A glutamate on one of the target's strands sits where the two chains of an antibody meet, within reach of loops from both. The target is a DUF6894 domain-containing protein from Microvirga, possibly just one domain of it, and the binder is an antibody Fv.

Target sequence: MPRFYFAIQGLSVTEELGQIDLPNRTAAHDEALKAARAYRAALSRENMDPAHFAVVFDQRHRVVEVISFREV

Starting binder: VH: EVQLVESGGGLVQPGGSLRLSCAASGYDVGDKYLHWVRQAPGKGLEWVGMILAKLGVIRFNPNFKDRFTISADTSKNTAYLQMNSLRAEDTAVYYCATFNIPKQALDYWGQGTLVTVSS VL: DIQMTQSPSSLSASVGDRVTITCKSSQSLKTLYNKRNALAWYQQKPGKAPKLLIYWASSLQSGVPSRFSGSGSGTDFTLTISSLQPEDFATYYCQQSRLLPYTFGQGTKVEIK

Binder residues carry the prefix H: for the heavy chain or L: for the light chain, and target residues have none. Numbering runs sequentially along each chain, not by an antibody scheme. All structures and changes in binding described here come from computation, not experiment.

That glutamate is E16. At the start, CDR-H3 and the light chain surround it, CDR-L1 also reaches the helix bearing Y39, and CDR-H2 lies across the strands at Q9 and F53. Each design is made from and compared with the current lead, initially this starting binder.

## Design 1: H:I101→Y

H:I101, in CDR-H3, packs against A7, E16 and F57. The substitution is predicted to impair binding. Tyrosine keeps F57, reaches Y5 and hydrogen-bonds to H61, but leaves A7 and E16. The ring may be too large for the space isoleucine fills.

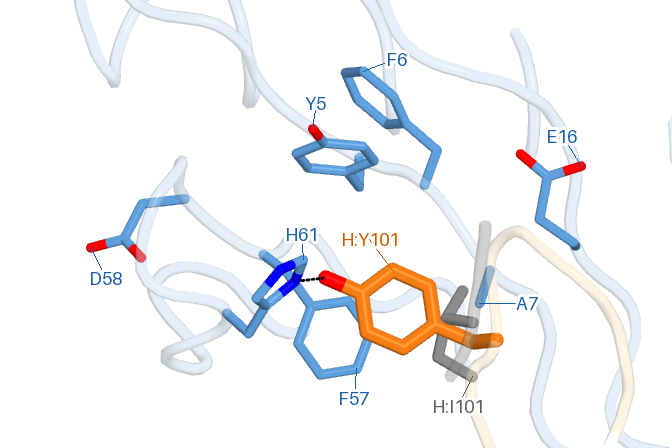
H:I101→Y near Y5, A7, E16, F57 and H61, with the old side chain gray, the new one orange and target residues blue. In every panel, a dashed line is a polar contact in that particular model; the text follows the consensus of the predictions, so the two can differ.

## Design 2: H:L55→D + L:L99→F + L:Y102→E

H:L55, in CDR-H2, rests on F53, V55, V63 and V66, while in CDR-L3, L:L99 grazes S12 and L:Y102 grazes T14. Predicted affinity decreases sharply, and no reliable bound structure emerges. Burying aspartate's charge in a hydrophobic patch is a plausible cause, though the substitutions cannot be judged separately.

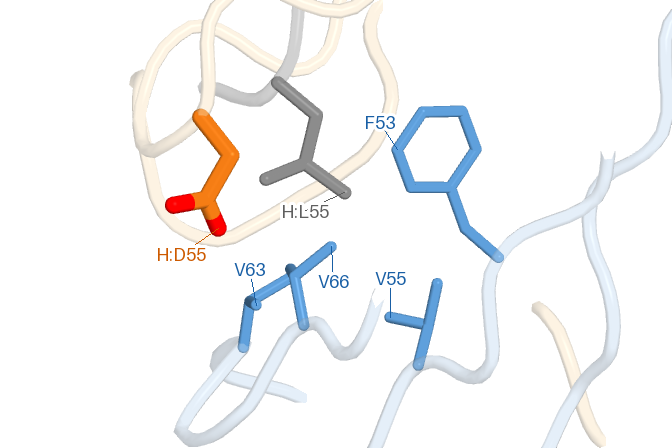
H:L55→D beside F53, V55, V63 and V66.

## Design 3: H:L52→A

H:L52, also in CDR-H2, only brushes V63. Predicted binding is essentially unchanged, and the lead stays. Alanine makes no lasting contact and H:K54 loses its hold on V63, suggesting that these contacts contribute little.

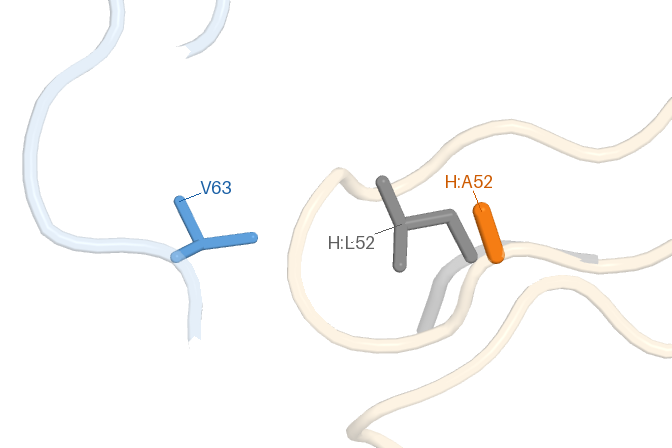
H:L52→A beside V63.

## Design 4: H:Y33→N + H:R59→Y + L:T31→H

H:Y33, in CDR-H1, hydrogen-bonds to Q9 and packs on Q9 and T14. H:R59, in CDR-H2, bonds to the backbone of G10 and L11, and L:T31, in CDR-L1, lies against E15. The predicted effect is strongly negative. The model cannot place this binder with confidence, so new contacts are unknown. Replacing both an aromatic ring and arginine's hydrogen-bond donors may remove too much support around the Q9 strand and its adjoining loop.

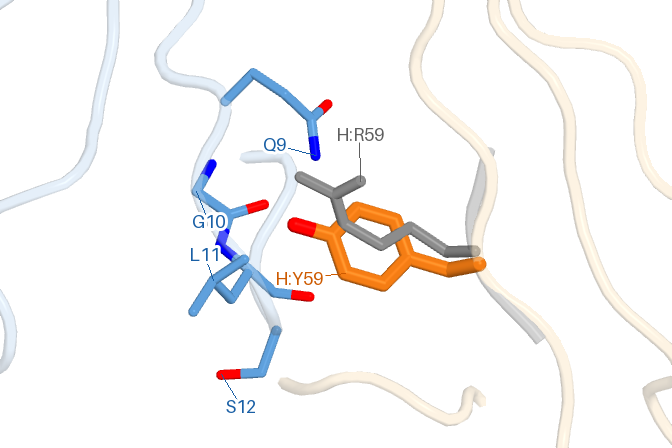
H:R59→Y near Q9, G10, L11 and S12, with the variant laid onto the earlier design's pose.

## Design 5: L:N34→R

L:N34, in CDR-L1, hydrogen-bonds to the backbone of L17. Predicted affinity increases, making this the current lead. Arginine gives up that bond but stretches along E16, L17 and G18 and forms a salt bridge with E16. Its length and positive charge probably both suit this acidic strand. Nearby, L:L32 gains contact with M48 and L:Y33 with A38.

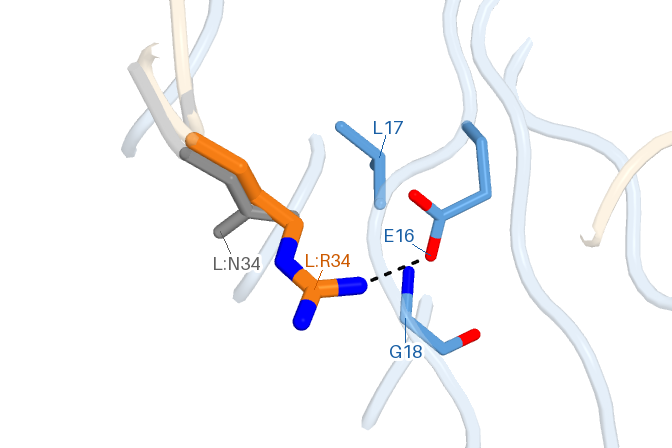
L:N34→R alongside E16, L17 and G18.

## Design 6: H:L52→Y + L:T31→N + L:R34→H

In the current lead, H:L52 packs on V63, L:T31 on E15, and L:R34 bridges to E16. Predicted binding is greatly reduced. Tyrosine still meets V63 and asparagine adds a hydrogen bond to E15, but histidine trades the salt bridge for a bond to the L17 backbone. That trade probably costs something, although the heavy chain also loses contacts with R62 and V63.

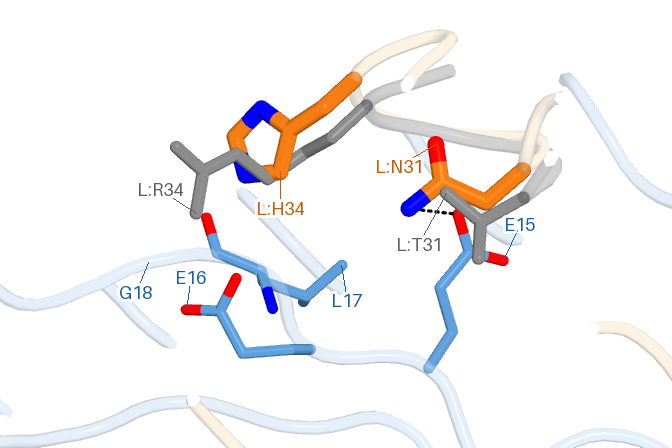
L:R34→H + L:T31→N beside E15, E16, L17 and G18.

## Design 7: H:G56→D

H:G56, in CDR-H2, has no stable contact with the target. The predicted effect is neutral, and the substitution is not kept. Aspartate makes no contact either, so its charge is presumably tolerated in solvent, even next door to H:L55.

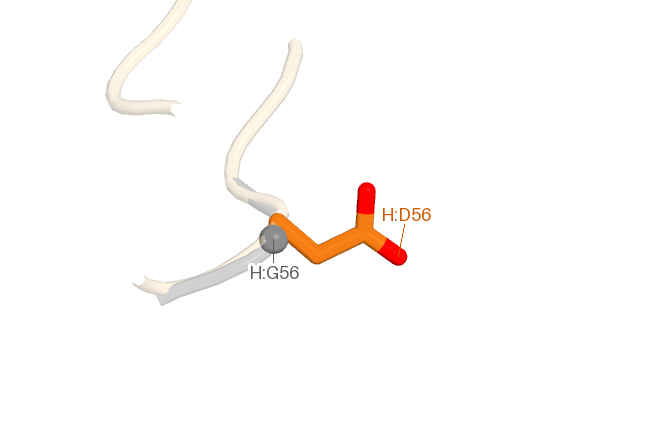
H:G56→D, with no target residue near enough to draw.

## Design 8: H:K32→Q

H:K32, in CDR-H1, makes glancing contact with H61. This substitution is predicted to improve binding and joins the lead. Glutamine packs more fully against H61. Because R60 and R62 flank that histidine, removing lysine's positive charge may also relieve repulsion.

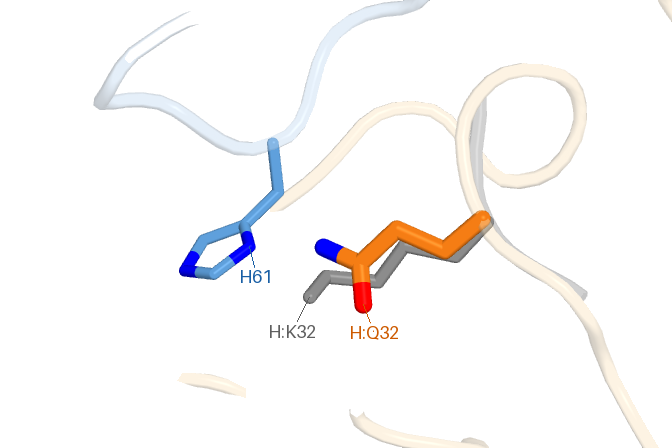
H:K32→Q beside H61.

## Design 9: L:Q61→E

L:Q61, in CDR-L2, lies away from the interface. Predicted affinity hardly moves, and the lead is retained. Glutamate also stays clear of the target, probably too distant for its charge to matter.

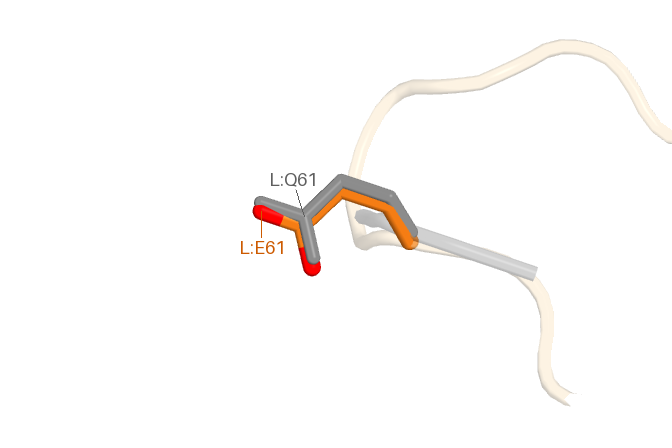
L:Q61→E, with no target residue close enough to show.

## Design 10: H:I101→L + L:Y33→V + L:W56→K

H:I101 sits on A7, E16 and F57. L:Y33, in CDR-L1, packs on L17, A35 and Y39 while its backbone bonds to E15, and L:W56, in CDR-L2, covers E16. Together the substitutions are predicted to impair binding severely. Leucine keeps the same partners, valine loses A35, and lysine forms a salt bridge with E16. Losing two large aromatic surfaces may outweigh the new charge pair, though neither loss is tested alone.

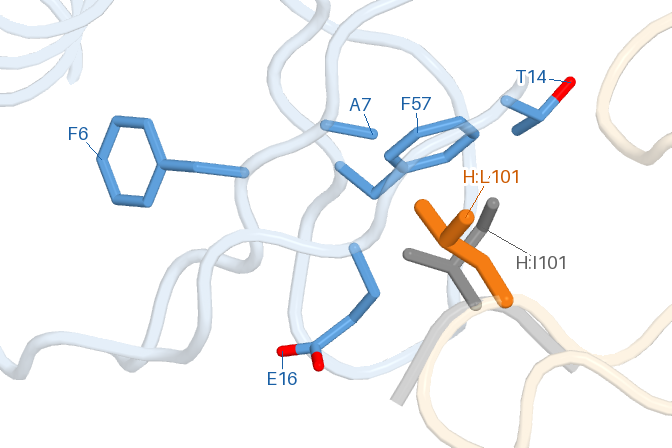
H:I101→L among A7, T14, E16 and F57.

## Design 11: H:F99→L

H:F99, in CDR-H3, just reaches T14. Predicted binding is about the same, so the lead stands. Leucine touches T14 just as lightly, suggesting that the ring adds little to the interface.

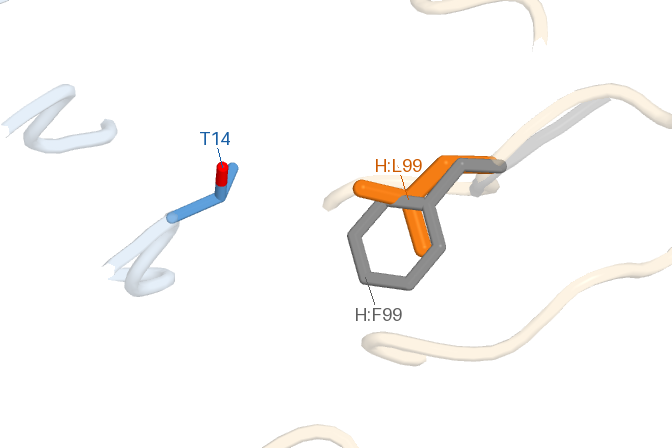
H:F99→L beside T14.

## Design 12: H:Q32→T + H:V57→P + L:Y102→M

H:Q32 lies against H61, H:V57 in CDR-H2 packs on Q9 and F53, and L:Y102 skims T14. There is a large decrease in predicted affinity. Threonine scarcely reaches H61, and neither proline nor methionine holds a contact. H:L55 also loses V55, and H:R59 its bonds to L11 and H52. Proline's constrained backbone may distort CDR-H2, but the other substitutions could contribute.

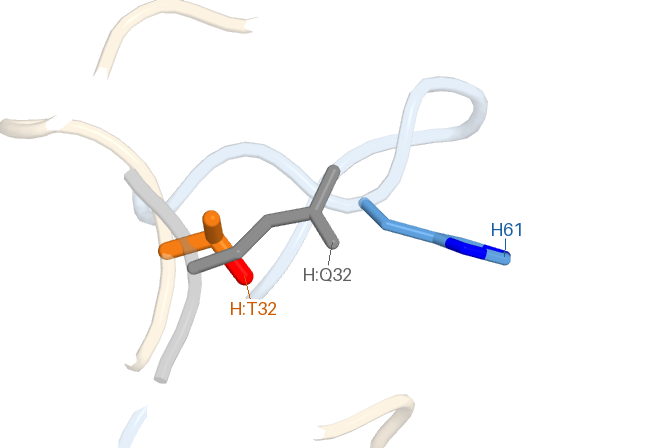
H:Q32→T beside H61.

## Design 13: H:L52→F + H:R59→K + L:L99→V

H:L52 is marginally in contact with V63, as L:L99 is with S12 and V13. H:R59 packs on L11 and hydrogen-bonds to H52 and the backbone of G10 and L11. The predicted effect is markedly negative. Phenylalanine packs on F57 and V63 and valine on S12, but lysine retains only the L11 backbone bond. Positive charge alone may not replace arginine's broad array of donors. The ring at H:52 could also crowd its loop, since H:V57 loses F53.

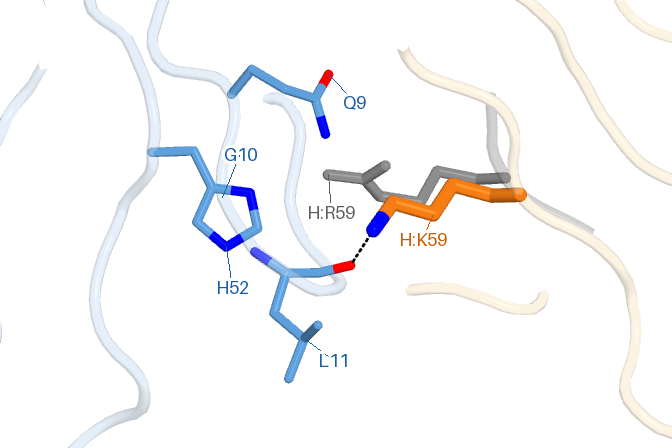
H:R59→K near Q9, G10, L11 and H52.

## Design 14: H:D31→I + H:G56→D + H:F99→L

H:D31, in CDR-H1, packs on R62 and hydrogen-bonds to the V63 backbone. H:G56 makes no contact, and H:F99 grazes T14. Predicted binding is improved, and all three substitutions enter the current lead.

Isoleucine packs on R62 and pairs backbone to backbone with V63. Its neighbor H:Q32 gains contact with R62 and hydrogen bonds to the backbone of R60 and H61, although H:I101 leaves A7 and E16. The other two substitutions add no contacts and were neutral singly, so H:I31 is the likeliest source of the gain, perhaps by seating CDR-H1 better against this loop.

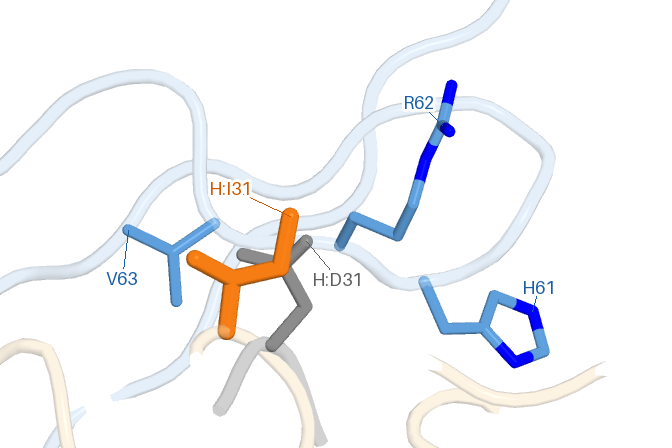
H:D31→I beside H61, R62 and V63.

## Design 15: H:P102→A

H:P102, in CDR-H3, rests against Y5 and H61. The predicted effect is negligible, and proline stays. Alanine keeps Y5 but loses H61, so that contact appears dispensable.

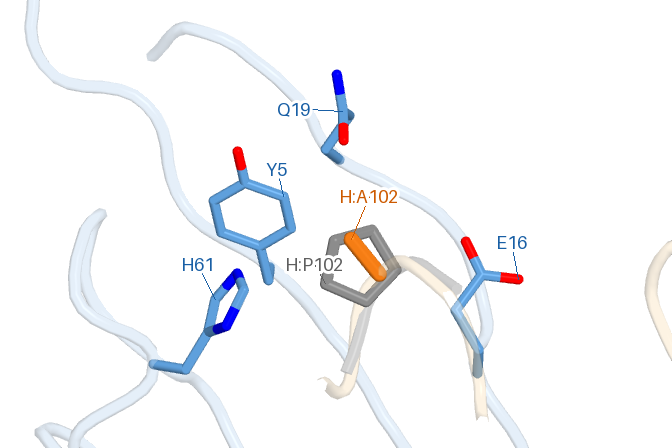
H:P102→A near Y5, E16, Q19 and H61.

## Design 16: L:L32→M

L:L32, in CDR-L1, packs on Y39, A42, L43 and M48, with its backbone bonded to E15. Predicted affinity holds level, and leucine is kept. Methionine preserves these contacts and reaches E46, while L:R36 loses its salt bridge to E16. Either hydrophobic side chain seems to fit this surface.

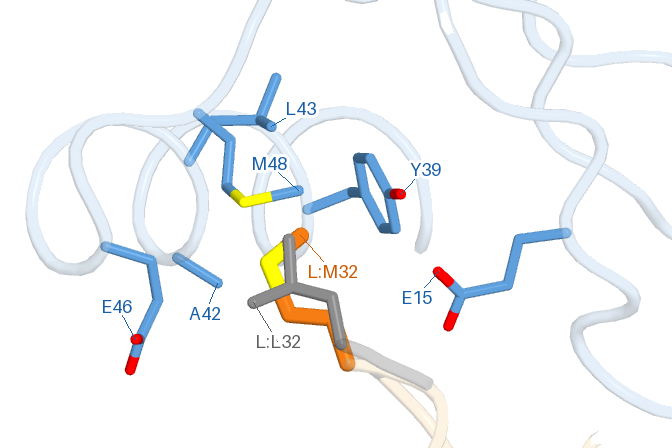
L:L32→M near E15, Y39, A42, L43, E46 and M48.

## What the target wants

The best binder overall is design 14, carrying H:D31→I + H:K32→Q + H:G56→D + H:F99→L + L:N34→R. Its modelled interface is confident, and its predicted binding is far better than at the start.

Final binder: VH: EVQLVESGGGLVQPGGSLRLSCAASGYDVGIQYLHWVRQAPGKGLEWVGMILAKLDVIRFNPNFKDRFTISADTSKNTAYLQMNSLRAEDTAVYYCATLNIPKQALDYWGQGTLVTVSS VL: DIQMTQSPSSLSASVGDRVTITCKSSQSLKTLYRKRNALAWYQQKPGKAPKLLIYWASSLQSGVPSRFSGSGSGTDFTLTISSLQPEDFATYYCQQSRLLPYTFGQGTKVEIK

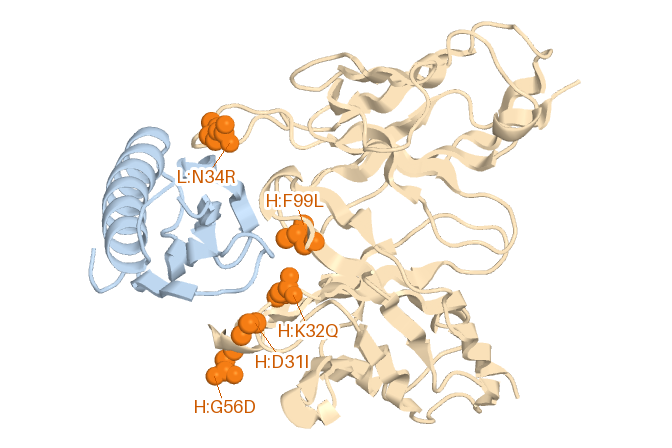
The final complex, with the target pale blue, the binder pale orange and side chains that differ from the start as orange spheres.

The predictions favor arginine at L:34, where it joins L:R36 in pairing with E16, while L:R98 pairs with E15. Against the R60–V63 loop, they favor neutral glutamine at H:32 and probably isoleucine at H:31. Isoleucine suits H:101 better than tyrosine, and either leucine or methionine serves at L:32 against the helix.

With less certainty, because these positions change only in combinations, the predictions favor aromatic residues at H:33, L:33 and L:56, hydrophobic ones at H:55 and H:57 over F53, and arginine at H:59 for the G10–L11 backbone. They caution against a charge at H:55, proline at H:57 and large rings at H:52. The single substitutions tried at H:56, H:99, H:102 and L:61 make little predicted difference.